# Substitutions in a helical minibinder against a plant lipid-transfer protein

The starting design is a 92-residue minibinder that lays its first two helices against a largely helical face of a non-specific lipid-transfer protein from rosids.

Target: MTCMHLLLFIIAEKLKDLSASRVHAMSCSEAVTTLMPCVPFVVGSDPRPTASCCLGVKTVNDQATTKEDRRALCECLKKAGPALGAKPEKAKQLPGLCGIKVPVPIDPNIDCNKIDL

Starting design: NNNDEEDDDRKIAALAILRKEFEKLKAKIEKAYKKEGKDKEGKAAVKELGGVLYEFLVRILQAEPEKREAVLEEGIKELKKAAKILIAQAKN

From binder helix 2, Tyr54, Leu57, Val58 and Leu61 gather around target Met36. Helix 1 runs Ile12, Leu15, Ala16 and Arg19 along the target stretch from Lys79 to Gly85. Around this mostly nonpolar centre, binder Asp8 and Lys11 hydrogen-bond to target Ser29, while binder Asp9 and Lys47 form salt bridges with target Lys79 and Asp46, respectively.

All structures and outcomes here come from computational prediction, and none is measured. Each variant is compared with the template, the best design up to that point.

## Ala16Ser + Leu61Pro

This pair is predicted to be severely damaging. In the template, Ala16 rests on target Ala83 and Leu61 on target Val32, Thr33 and Met36; the variant cannot be placed reliably. Proline probably disrupts helix 2, though the serine may contribute too.

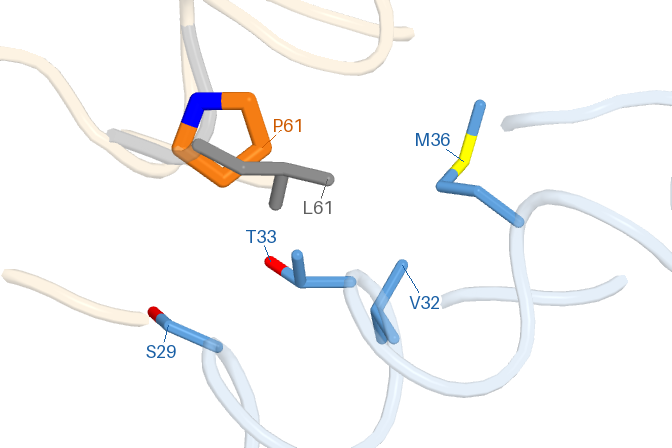
Leu61Pro overlaid on the template's pose, with the old side chain gray, the new one orange, and target Ser29, Val32, Thr33 and Met36 blue. The close-ups each come from a single predicted structure, whose polar contacts are dashed; only those that persist from model to model count as bonds in the text.

## Asp8Asn + Leu61Gln

The modelled interface deteriorates sharply, and no dependable binding arrangement emerges. Asparagine removes the charge from a side chain that meets target Cys28 and Ser29, while glutamine brings a polar amide to Leu61's largely nonpolar site. Either could be responsible.

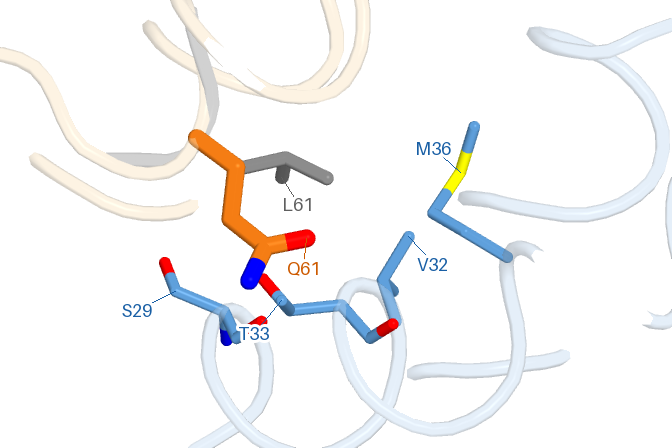
Leu61Gln overlaid on the template's pose, beside target Val32, Thr33 and Met36.

## Leu61Tyr

On its own, this substitution is predicted to be highly damaging. Leucine's contacts with target Val32, Thr33 and Met36 give way to an uncertain placement. A plausible reading is that the site suits a compact aliphatic side chain better than a broad aromatic ring.

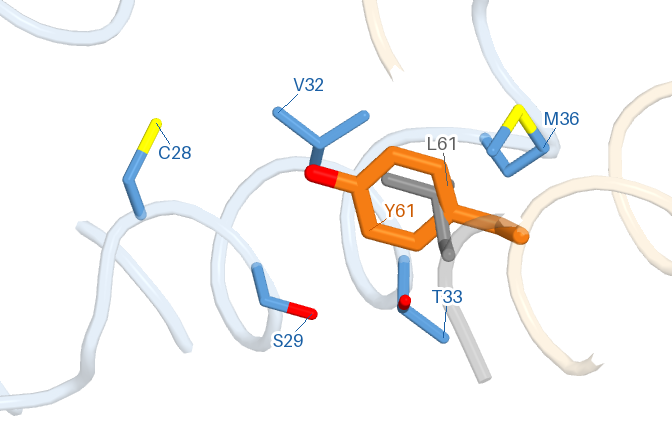
Leu61Tyr with target Cys28, Ser29, Val32, Thr33 and Met36.

## Ala16Ile

Here the modelled interface deteriorates greatly, leaving the binder without a convincing position. Alanine's methyl group lies directly against target Ala83, so a larger, branched side chain may hold the helices apart.

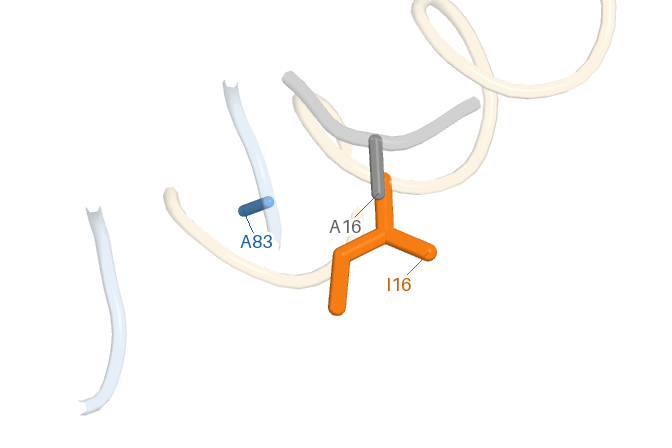
Ala16Ile opposite target Ala83.

## Asp9His

Histidine is predicted to be very damaging. Asp9 pairs with target Lys79, and a mostly neutral imidazole cannot reproduce that salt bridge. The variant has no well-defined docking, which suggests that the charge helps position helix 1.

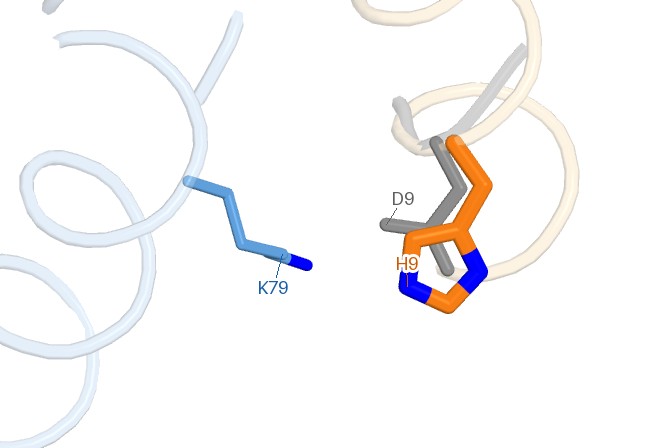
Asp9His overlaid on the template's pose, next to target Lys79.

## Arg19Pro + Tyr54Arg

With these substitutions the modelled interface deteriorates. The template's Arg19 lies against target Leu84 and Gly85, and its Tyr54 against target Met36, but the variant's placement is uncertain. Proline may distort helix 1 and arginine may be a poor neighbour for methionine; the effects cannot be separated.

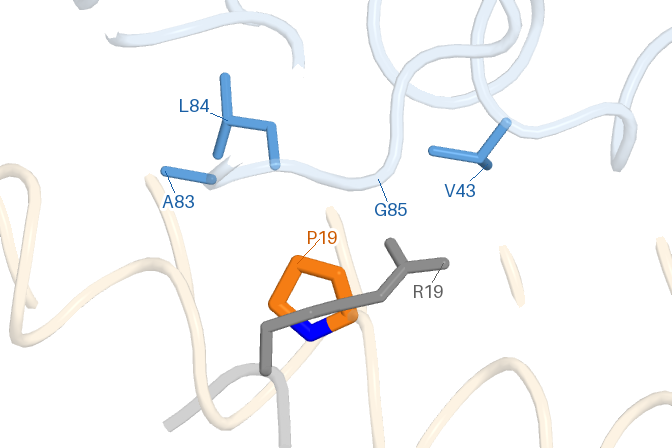
Arg19Pro near target Val43, Ala83, Leu84 and Gly85.

## Leu57Gln

Glutamine is predicted to be strongly advantageous, and this variant becomes the template. Old and new side chains both touch target Met36 and Leu84, so the contacts do not explain the gain. Perhaps an amide suits the nearby target backbone while the methylene groups preserve the packing.

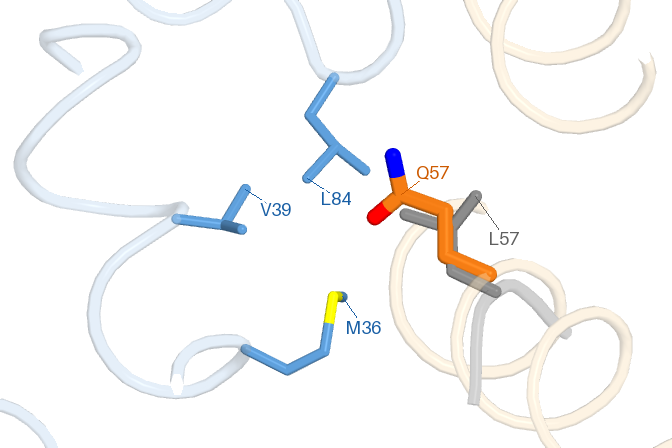
Leu57Gln with target Met36, Val39 and Leu84.

## Ile12Lys

The modelled interface deteriorates badly. Ile12 nestles against target Lys79 and Ala80, whereas the lysine variant finds no reliable seat. Losing a branched hydrophobic group and bringing like charges together are both likely costs.

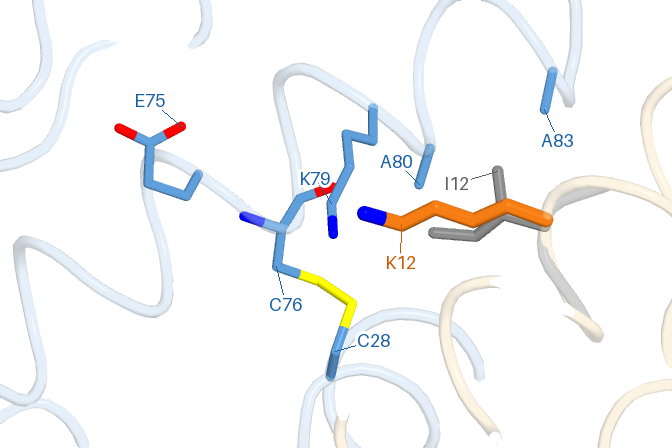
Ile12Lys overlaid on the template's pose, among target Cys28, Glu75, Cys76, Lys79, Ala80 and Ala83.

## Asp4Gln + Phe22Leu

Together these improve the modelled interface, and both are carried forward. On helix 1, Gln4 reaches target Ser27 where aspartate had no lasting contact, while position 22 has no steady target partner before or after. Binder Lys11 loses its hydrogen bond to target Ser29, and Gln57 its contact with target Leu84. The new contact may help, but an indirect effect of Leu22 remains possible.

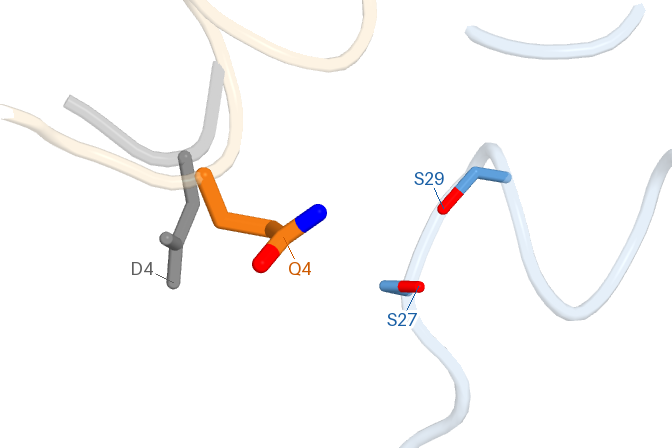
Asp4Gln beside target Ser27 and Ser29.

## Val58Met + Leu61Tyr

This combination is predicted to be heavily damaging. Met58 engages target Met36 more fully than valine does, and Tyr61 keeps target Val32 and Met36 while adding Ser29. On helix 1, however, Gln4 leaves target Ser27, Asp8 loses a hydrogen bond to the backbone of target Cys28, and Lys11 trades packing against Ser29 for a hydrogen bond. Since Leu61Tyr also fares poorly alone, the ring may be nudging helix 1 out of place.

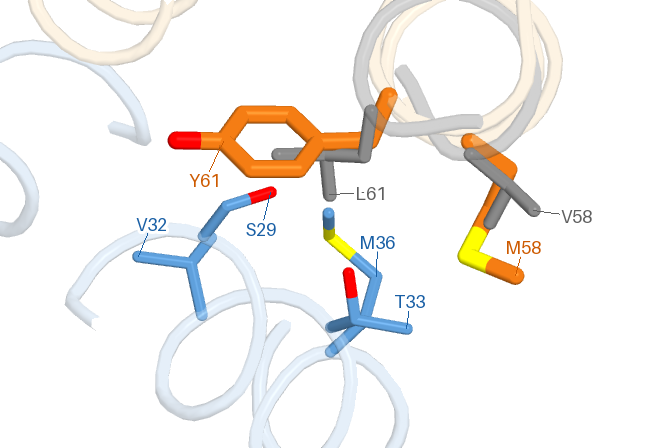
Val58Met + Leu61Tyr with target Ser29, Val32, Thr33 and Met36.

## Arg19Gly

Removing this side chain makes the modelled interface deteriorate. Arg19 lies along target Leu84 and Gly85 and hydrogen-bonds to the Leu84 backbone; glycine only grazes target Ala83. Binder Gln57 regains Leu84, apparently too little compensation, and glycine may also loosen the helix.

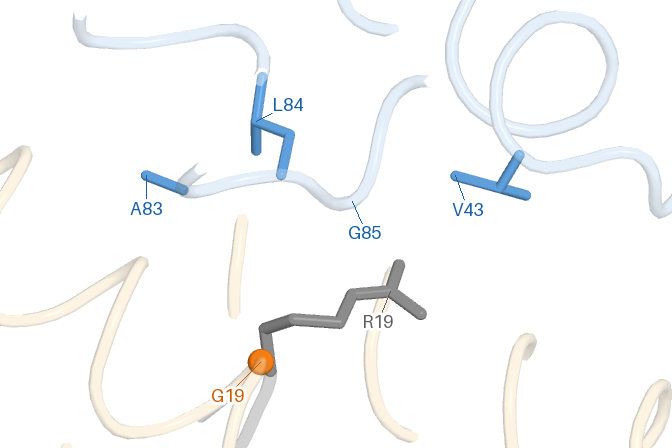
Arg19Gly near target Val43, Ala83, Leu84 and Gly85.

## Arg19Asn + Leu53Lys

The pair is predicted to be advantageous and joins the template. Asn19 merely brushes target Pro82 through Gly85, giving up arginine's hydrogen bond to the Leu84 backbone. Lys53 now supplies such a bond from helix 2, where leucine had no steady contact.

Binder Gln57 also gains a hydrogen bond to the backbone of target Ala83, and Lys47 meets target Ser45, while Ile12 and Leu15 release target Ala80 and Leu84, respectively. Handing the backbone bond to Lys53 may be why arginine is dispensable here, though neither substitution is tested alone.

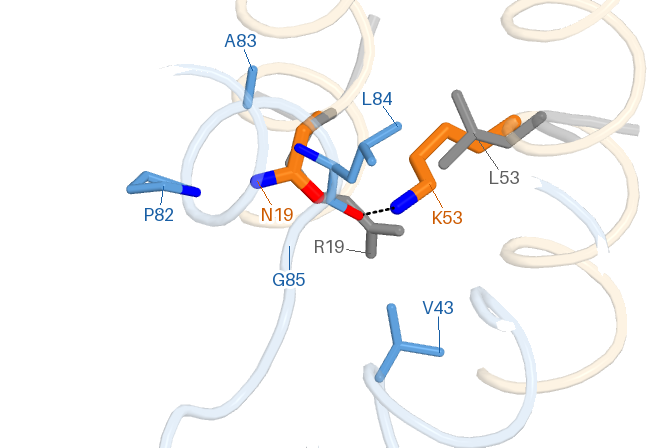
Arg19Asn + Leu53Lys with target Val43 and Pro82 through Gly85.

## Arg59Glu

This charge reversal is predicted to be tolerated, with essentially no change, and the template keeps arginine. Neither side chain at this helix 2 position makes a persistent target contact, which fits the neutral result.

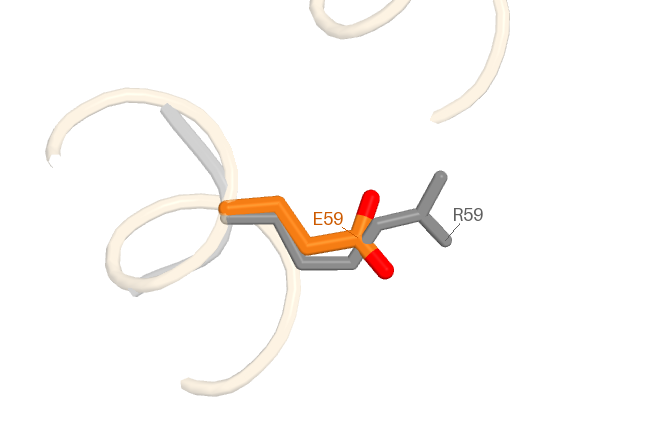
Arg59Glu, with no target residue close enough to draw.

## Tyr54Ile + Gln57Ile

The modelled interface deteriorates steeply. Tyr54 by now covers target Met36, Val39 and Pro40 and hydrogen-bonds to the Met36 backbone; Ile54 retains only Val39 and Pro40. Ile57 touches target Met36 and Leu84 but cannot make glutamine's bond to Ala83, and binder Lys11 slips off target Ser29. Nonpolar contact seems a poor exchange for these backbone hydrogen bonds, although each substitution's share is unknown.

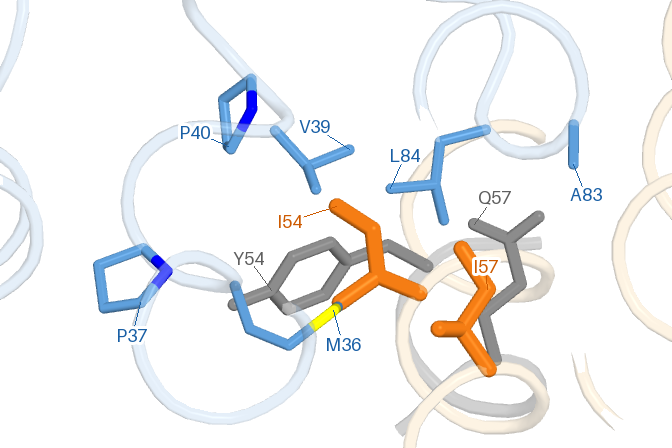
Tyr54Ile + Gln57Ile among target Met36, Val39, Pro40, Ala83 and Leu84.

## Val58Leu + Gln89Glu

The modelled interface holds about level, and neither substitution is kept. Leu58 settles against target Met36, which valine only skims, while position 89 on helix 3 has no regular target contact in either form. Extra contact with Met36 here appears to add little.

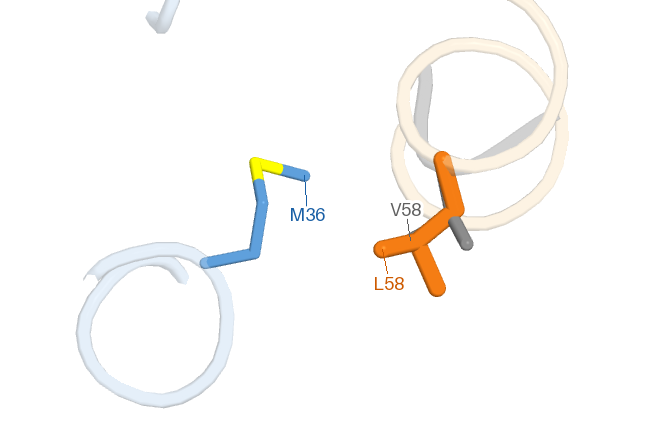
Val58Leu beside target Met36.

## Leu61Lys

Lysine is predicted to be severely damaging. Leucine's fit against target Val32, Thr33 and Met36 gives way to a complex that cannot be modelled with confidence, probably because burying a charge there is costly.

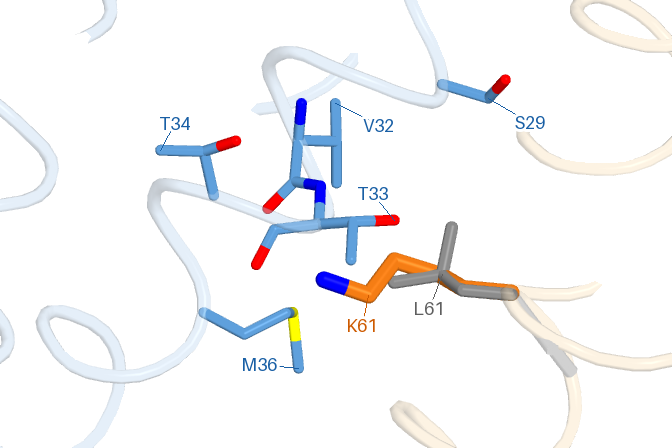
Leu61Lys overlaid on the template's pose, near target Val32, Thr33 and Met36.

## Asp4Gln + Arg19Asn + Phe22Leu + Leu53Lys + Leu57Gln

The best design of the series carries these substitutions. Its interface is confidently modelled and greatly improved over the start.

Final design: NNNQEEDDDRKIAALAILNKELEKLKAKIEKAYKKEGKDKEGKAAVKELGGVKYEFQVRILQAEPEKREAVLEEGIKELKKAAKILIAQAKN

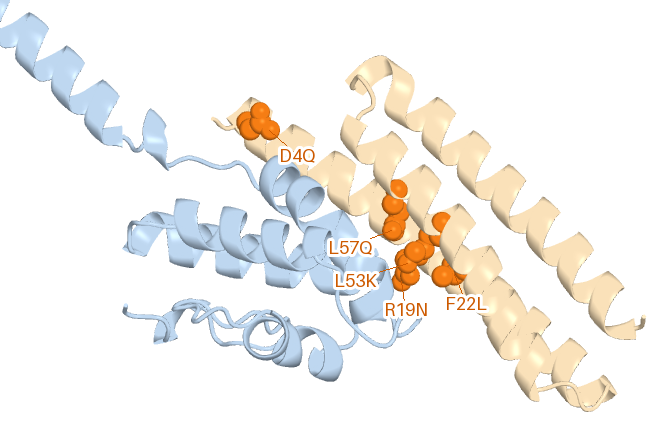
The final complex, with the target pale blue, the binder pale orange, and side chains that differ from the start as orange spheres.

## What this target wants from a binder

The predictions favor a closely fitted nonpolar centre: binder Leu61 against target Val32, Thr33 and Met36, Ile12 against target Lys79, and a small Ala16 opposite target Ala83. They also favor an acidic Asp9 paired with Lys79.

Around that centre, the preferred design offers hydrogen bonds to the target backbone: Gln57 to Ala83, Lys53 to Leu84, Tyr54 to Met36 and Asp8 to Cys28. Of these binder residues, only Gln57 is supported by a single substitution, and its advantage appears before that bond does. Binder Lys47 keeps its salt bridge to target Asp46 but is untested, while positions 59 and 89, and leucine at 58, look permissive.

The predictions argue against aromatic, polar or charged replacements for Leu61, bulk at 16, positive charge at 12, proline in the contacting helices, and removing Arg19 without another partner for the backbone of target Leu84.